# Minibinder mutations at the surface of a RelE/ParE family toxin

A tyrosine in a long loop near the C-terminus is the landmark of this site, which also takes in several strands and a short helix. The target is a type II toxin-antitoxin system RelE/ParE family toxin from Eggerthellaceae, and the binder is a helical minibinder of 94 residues. All structures and binding outcomes here are computed, and none has been measured.

Target sequence: MASDCVVLESAREEVEGIVEYLLAVSDGPSAARSFLDSFEALLREIAANPSLHALSRLPEIAALGYRAAFMGRYAVLYFERDGRVFVAHVFHQRRDYARLV

Starting binder: QIVFATSWQEAAGSGLPEPFIVLLMRLEVAEESGGVDLSPDEATEIVDSLARTFDPEEIARELRRVREELRRRGYDLAADAVERIIRVLERRMQ

This is the structural model for those sequences.
Amino acid sequence: MASDCVVLESAREEVEGIVEYLLAVSDGPSAARSFLDSFEALLREIAANPSLHALSRLPEIAALGYRAAFMGRYAVLYFERDGRVFVAHVFHQRRDYARLV
Amino acid sequence: QIVFATSWQEAAGSGLPEPFIVLLMRLEVAEESGGVDLSPDEATEIVDSLARTFDPEEIARELRRVREELRRRGYDLAADAVERIIRVLERRMQ
């Protein structure tokens, strides 16, 4: 059963920042388009199958329903509540650890 | 279906403060992606960020609990990173 997919303000801001960064690199418009296409495809995937990606292995976070999906060099944090998928964060897998909120 | 905009706090119903959830998930993701490479400058920045919102004793308590849970779950690189953050914090609490 497909779920509605909601991109929370935190994730939207993070996606915008990633797009802004990608537009500044040498193949900027192509890189940004590819990222957005991948993000859109991921949103369709998790809306169709919210349980496809594993819960966090940390019990307190798993109890909140958090899952992570990898998308190239980025990760997307999401959870399901009341039949809807909420995309909470998008971040680089191994950079910028100090960006906590 | 029509979806109303929601804040993270409303949607998540969190028992943990969001900065700790984000930190934990990022460290989990990093170790799963091949390693946790936390620089001394990044450890300092994390302490500065948390200290803007939380009391140092609260930060220390939560980070120690987090470190122990990471060890239990086999995330030793993430636990080492948290230990480095704790050491930065402890030096500041003098």
């Amino acid at each position: 059963m497909a779920s509605d997919c909601v991109v929370l303000e935190s994730a939207r801001e993070e996606v915008e920042g990633i797009v802004e960064y990608l537009l500044a690199v040498s193949d900027g418009p192509s890189a940004a388009r590819s990222f957005l296409d991948s993000f859109e495809a991921l949103l369709r995937e998790i809306a169709a199958n919210p349980s496809l990606h594993a819960l966090s292995r940390l019990p307190e976070i798993a109890a909140l329903g958090y899952r992570a999906a990898f998308m190239g060099r980025y990760a997307v944090l999401y959870f399901e509540r009341d039949g809807r998928v909420f995309v909470a964060h998008v971040f680089h897998q191994r950079r910028d650890y100090a960006r906590l909120v | 279906q029509i979806v109303f905009a929601t804040s993270w706090q409303e949607a998540a119903g969190s028992g943990l403060p969001e900065p700790f959830i984000v930190l934990l998930m990022r460290l989990e993701v990093a170790e799963e992606s091949g390693g946790v490479d936390l620089s001394p400058d990044e450890a300092t920045e994390i302490v500065d960020s948390l200290a803007r919102t939380f009391d140092p004793e609260e930060i220390a308590r939560e980070l120690r609990r987090v470190r122990e849970e990471l060890r239990r779950r086999g995330y030793d690189l993430a636990a080492d990173a948290v230990e480095r953050i704790i050491r930065v914090l402890e030096r500041r609490m003098q």

Binder helix 2 lies across the site, from target L58 and I61 to the tyrosine, Y97. Each variant is made from the template, meaning the best design so far. Mutations always refer to the binder.

## 1. E28R + E69H

E28, in helix 2, hydrogen-bonds to target S56 and the R57 backbone, while E69, in helix 4, rests against target P59. Engineered into the template, the pair is predicted to loosen binding greatly and is dropped. The variant has no reliable modelled pose. Arginine may disrupt the hydrogen bonds and repel target R57, but its effect cannot be separated from that of E69H.

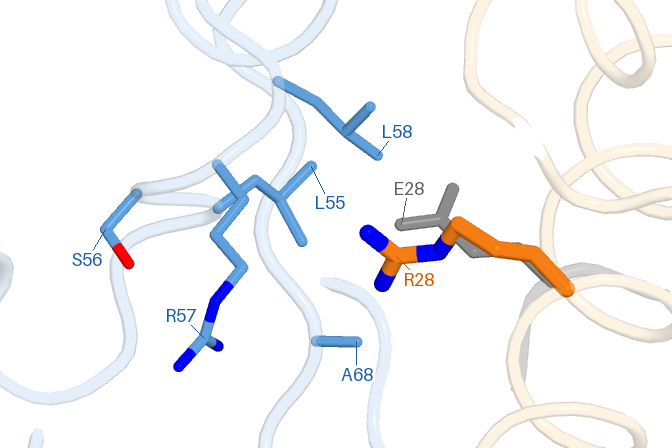
E28R, with the old side chain in gray, the new one in orange, and target S56, R57 and L58 in blue. These views use one predicted model apiece and draw its polar contacts as dashes; the text follows the consensus of the predictions, so the two can differ.

## 2. E28W + S49V

E28 again gives up its hydrogen bonds to target S56 and R57, and S49, in helix 3, starts out only grazing target A98 and L100. Applied to this binder, the pair is predicted to be beneficial and joins the template.

W28 lies against target S56, L58, I61, A68 and L77, and V49 meets target L100. Binder R26 and S33 gain contacts with the target's C-terminal loop, while helix 1 loses some of its packing on the target. Burying more nonpolar surface probably outweighs the lost hydrogen bonds, though either mutation could supply the gain.

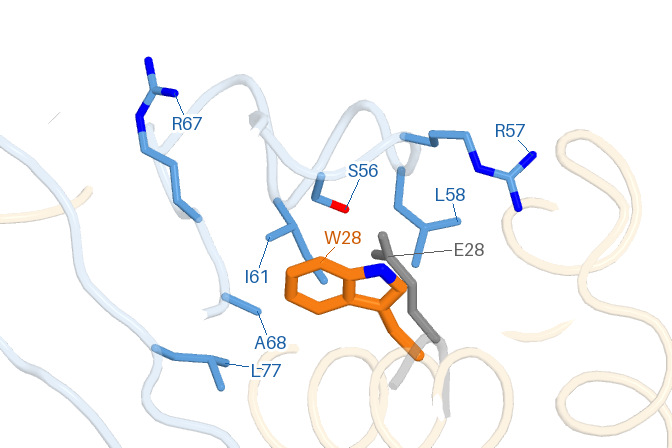
E28W among target S56, L58, I61, A68 and L77.

## 3. E32T + E45Y

E32, in helix 2, forms a salt bridge with target R57 and touches F70. E45, in helix 3, contacts target A98. The predicted effect on binding is strongly negative, so the template stands. No dependable pose emerges. Removing acidic side chains beside an arginine-rich surface may be costly, as may the bulk of tyrosine.

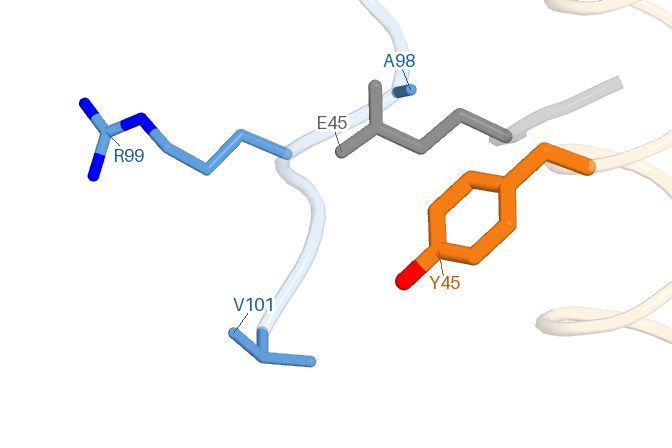
E45Y near target A98, R99 and V101.

## 4. D37V

D37, in the loop after helix 2, makes a salt bridge with target R94 and a backbone hydrogen bond to target Y97. In the template, D37V sharply loosens computed binding and is not kept. Valine holds no lasting target contact. Binder S33 also loses a hydrogen bond to target R94, and binder R26 its packing against target R99. The aspartate therefore seems to secure a wider network along the target loop.

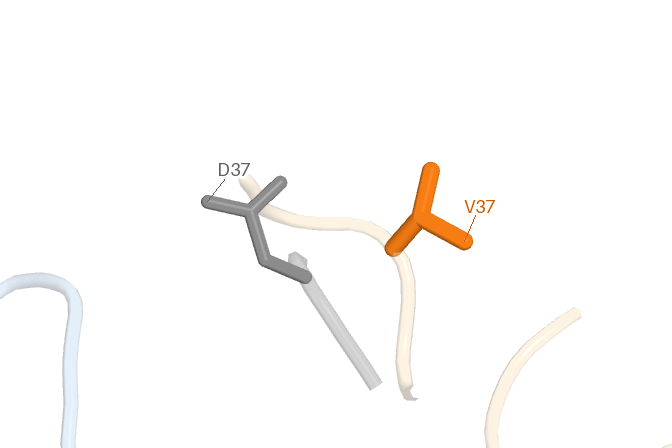
D37V, with the old binder laid onto the new pose and no target residue near enough to draw.

## 5. A30S + E69A

A30, in helix 2, sits against target Y97, and E69 touches target P59 and E60. Applied together, the mutations are predicted to be highly beneficial, and both are carried forward.

S30 keeps the packing and adds hydrogen bonds to target Y97 and the Q93 backbone, while A69 only brushes target L58 and E60. A small hydroxyl satisfying polar groups in a tight space is a plausible explanation, but neither mutation is tested alone.

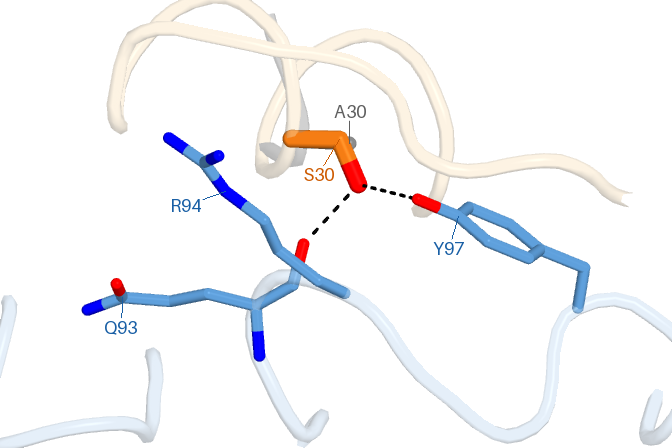
A30S beside target Q93, R94 and Y97.

## 6. E42D

E42, in helix 3, makes only glancing contact with target D96 and Y97. The effect of E42D on predicted binding is positive, and it enters the template. The shorter acid is just as peripheral, skimming target Y97 and A98. Binder S14 loses contact with target E60, and binder V29 with target Q93. These contacts do not explain the gain.

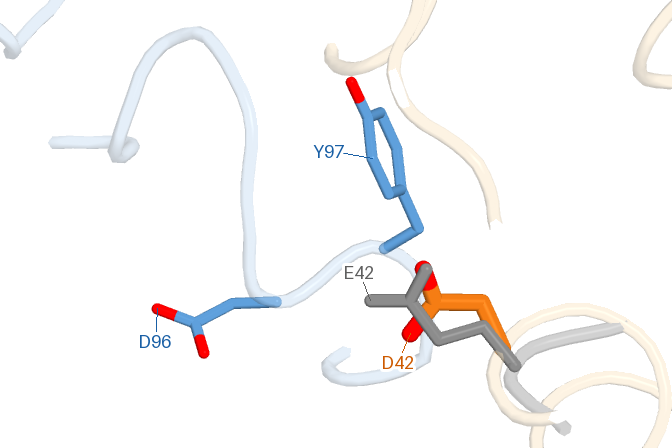
E42D near target D96 and Y97.

## 7. I21K + I46F

I21, in helix 2, contacts target L64, and I46, in helix 3, lies against target Y97 and A98. Built into the template, the pair greatly loosens modelled binding and is discarded. K21 hardly reaches target L64, and F46 shifts to target L100. Binder L23 loses target L100, and binder V36 loses target Y97. Lysine probably suits the nonpolar patch poorly, and the larger ring may crowd its neighbours.

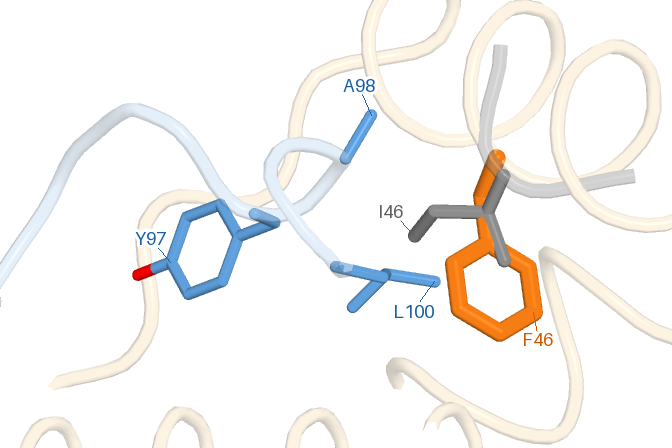
I46F with target Y97, A98 and L100.

## 8. W28F + S30D

W28 covers the patch around target L58, I61 and L77, while S30 hydrogen-bonds to target Y97 and the Q93 backbone. In this binder, the pair is predicted to be severely detrimental and is rejected. The complex is too uncertain to read contacts from. Phenylalanine may underfill the patch, or aspartate may bury a charge against the target backbone.

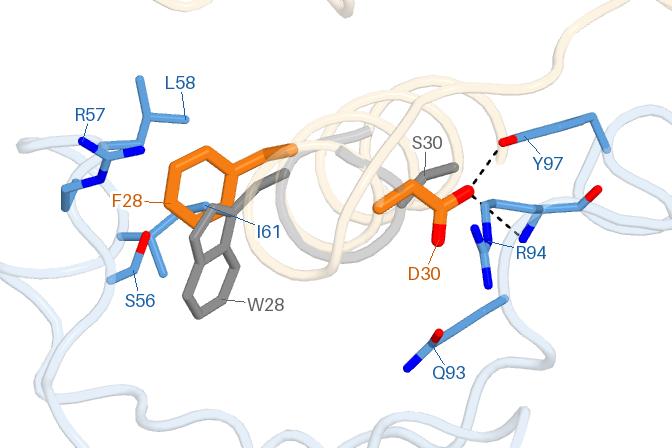
W28F + S30D with target S56, L58, I61, Q93 and Y97.

## 9. S30H + E32L

S30 sits between target Q93 and Y97, and E32 now contacts target F70. The computed effect on binding is strongly negative, leaving the template unchanged. The binder cannot be placed with confidence. Histidine may be too large for the space serine occupies, although losing the charge at binder position 32 could also matter, as in variant 3.

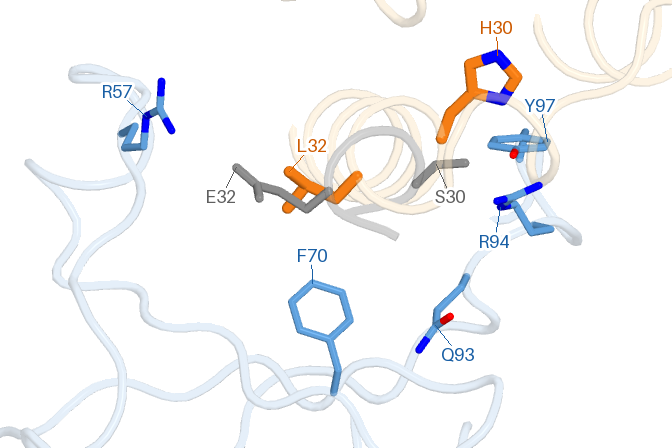
S30H + E32L laid onto the earlier design's pose, with target R57, F70, Q93 and Y97.

## 10. E10D + V29D

E10, in helix 1, has no persistent target contact, whereas V29, in helix 2, rests on target F70 and A75. Engineered into the template, the mutations are expected to loosen binding greatly, and neither is retained. No trustworthy pose results. V29D is the likelier cause, because burying a carboxylate against nonpolar residues is costly, but it is not isolated here.

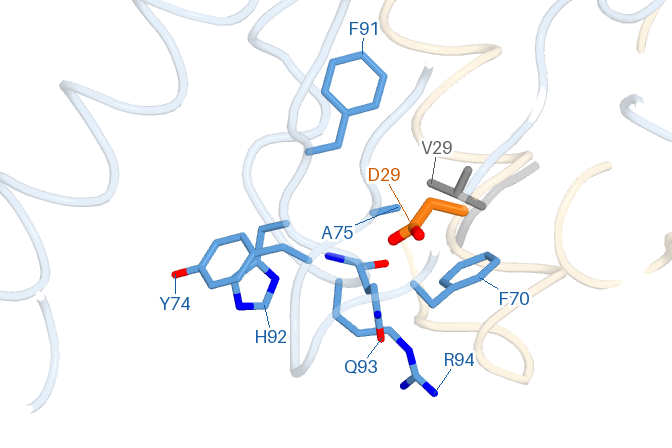
V29D laid onto the earlier design's pose, among target F70, A75, F91 and Q93.

## 11. F4Y + L50Q

F4, near the binder's N-terminus, touches target F86, and L50, in helix 3, touches target L100. Applied to this binder, the pair is predicted to be highly detrimental and is set aside. The binding geometry is unresolved. Both mutations bring polar groups into nonpolar contacts, so either could be responsible.

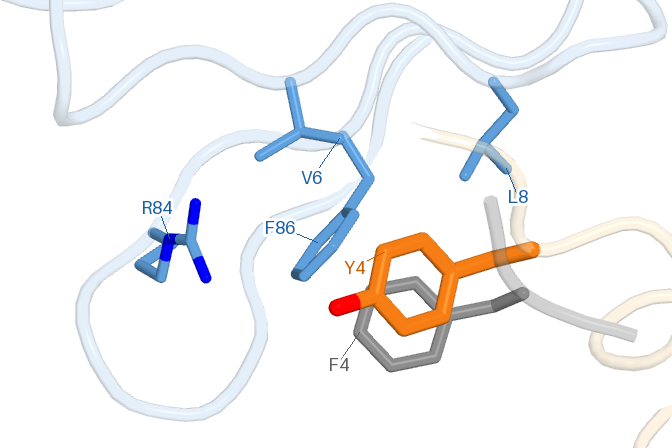
F4Y near target V6, L8, R84 and F86.

## 12. E10Q + L38D

E10 lacks a steady partner on the target, while L38, in the loop before helix 3, leans on target Y97. The effect on predicted binding is strongly negative, and the template is retained. No convincing pose is found. Placing a charge beside the target's tyrosine ring is the more plausible problem, though both variants that alter binder E10 fare badly.

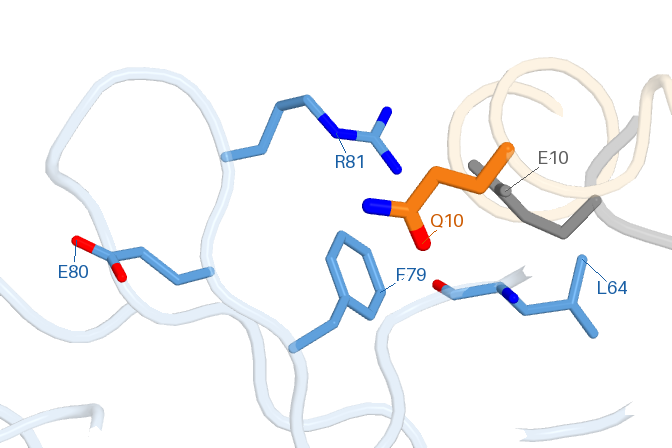
E10Q laid onto the earlier design's pose, with target L64, F79, E80 and R81.

## 13. I46G

I46 supports target Y97 and A98 from helix 3. Introduced alone, I46G drastically loosens predicted binding and is dropped. Its new contacts cannot be reliably assigned. Glycine removes the nonpolar side chain and tends to destabilize helices, so both the interface and the binder's fold may suffer. Together with variant 7, this suggests a need for a medium-sized hydrophobic residue.

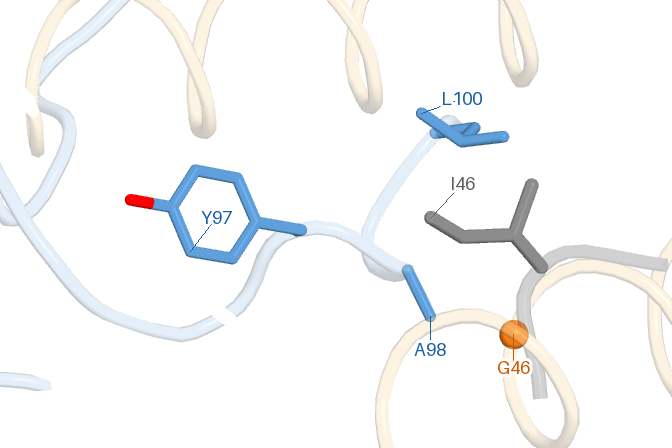
I46G laid onto the earlier design's pose, beside target Y97, A98 and L100.

## 14. R26L

R26, in helix 2, runs along target F91, D96, Y97 and R99 and hydrogen-bonds to the D96 and R99 backbone. Applied to this binder, R26L is predicted to be very detrimental, so arginine stays.

Leucine still touches target F91 and Y97 but cannot make the side-chain hydrogen bonds, and the pose shifts. Binder S30 loses target Y97, and binder S33 its backbone hydrogen bond to target R94, although binder D42 now meets Y97. Arginine apparently holds the target loop in register with helix 2.

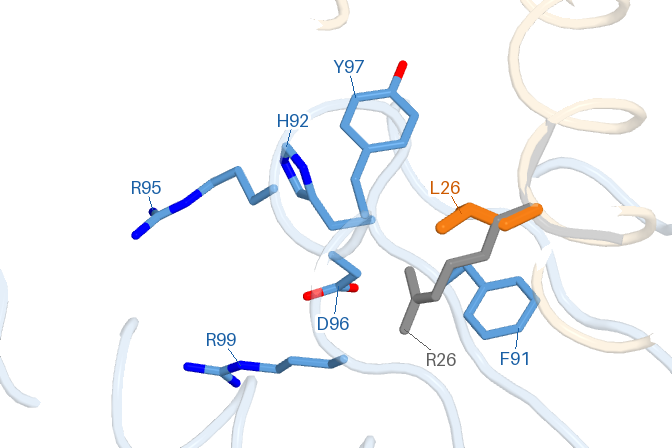
R26L among target F91, D96, Y97 and R99.

## 15. T6S + L24V

T6, in helix 1, lightly touches target L8 and F79, and L24, in helix 2, contacts target L58 and I61. The modelled effect on binding is strongly negative, and neither mutation is kept. S6 remains marginal, while V24 reaches only target I61. Binder I2 gains contact with target L43, and binder V3 pairs with the backbone of target C5 and V7, without rescuing the variant. Valine's shorter reach is a likely contributor.

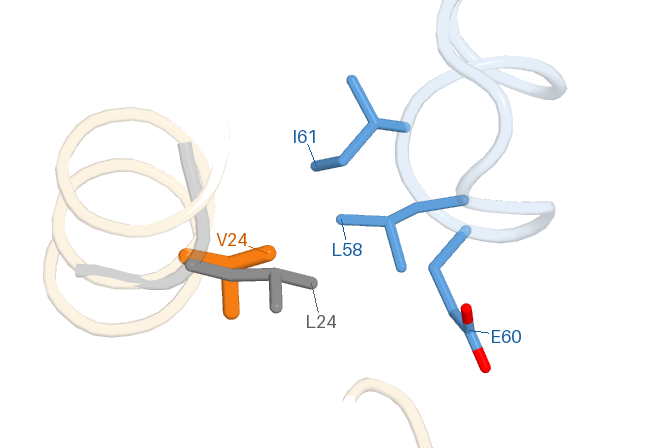
L24V beside target L58, E60 and I61.

## 16. L24I + S33E

L24 spans target L58 and I61, while S33, at the end of helix 2, touches target Q93 and hydrogen-bonds to R94. Engineered into the template, the pair greatly loosens computed binding and is discarded. Like valine, I24 loses target L58, suggesting that β-branched side chains fit poorly here. E33 lies against target F70 and Q93 but gives up the hydrogen bonds to R94. Either loss could account for the result.

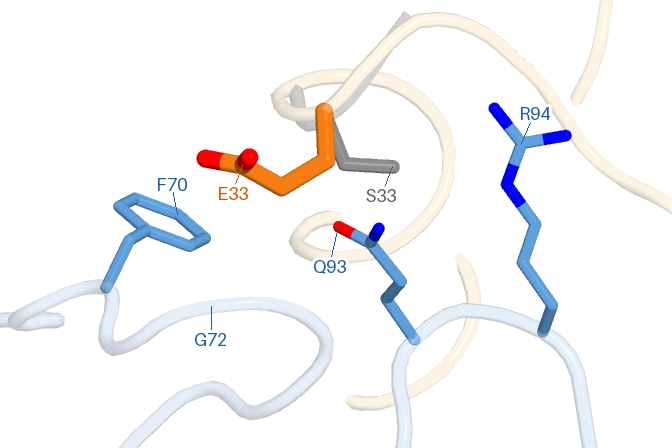
S33E near target F70, Q93 and R94.

## 17. V22I

V22, in helix 2, contacts target L100. Applied to this binder, V22I is predicted to be roughly neutral, and the template keeps valine. I22 holds the same contact, and the N-terminal contacts of variant 15 reappear. There seems to be room for an extra methyl group but little to gain from it.

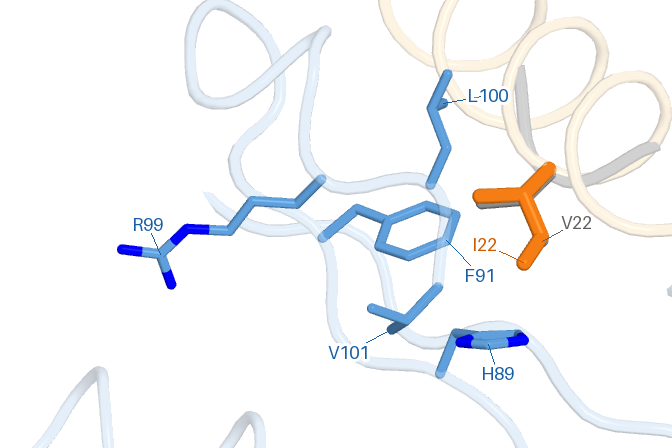
V22I with target H89, F91, L100 and V101.

## The final design

The best design is variant 6, carrying E28W + A30S + E42D + S49V + E69A. Its predicted binding is far better than that of the starting binder, and its interface is modelled with confidence.

Final binder: QIVFATSWQEAAGSGLPEPFIVLLMRLWVSEESGGVDLSPDDATEIVDVLARTFDPEEIARELRRVREALRRRGYDLAADAVERIIRVLERRMQ

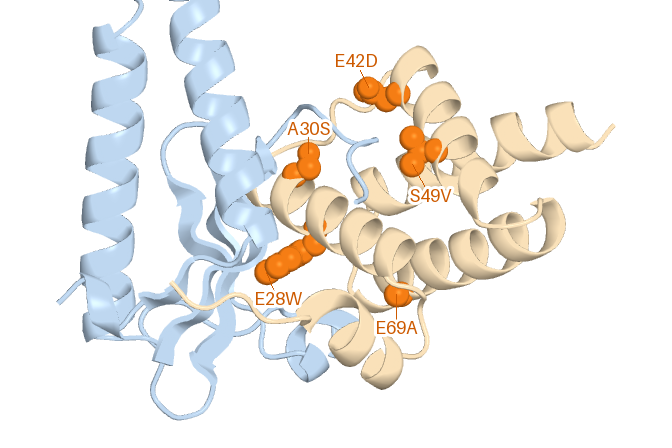
The final complex, with the target in pale blue, the binder in pale orange and side chains that differ from the start as orange spheres.

## What this target wants from a binder

The predictions favor a polar grip on the target loop around Y97, backed by nonpolar packing. Single mutations give the clearest evidence: the binder does best with arginine at 26 to bond to the loop's backbone, aspartate at 37 to pair with target R94, and isoleucine at 46 against target Y97 and A98. Aspartate is also preferred to glutamate at binder position 42, for no evident structural reason.

Paired mutations suggest the rest. Small hydrogen-bonding serines suit binder positions 30 and 33. The target patch around L58 and I61 favors tryptophan at binder position 28 and leucine at 24. Nonpolar side chains suit binder positions 21, 29 and 38, facing target L64, F70 and Y97 respectively, and positions 49 and 50, facing target L100. Binder position 22 accepts valine or isoleucine.

The predictions argue against putting charged or polar groups into these nonpolar contacts, and against β-branching at binder position 24, bulk or charge at 30, and large changes in size at 46. Above all, they favor keeping the binder's hydrogen bonds and salt bridge to the target's C-terminal loop.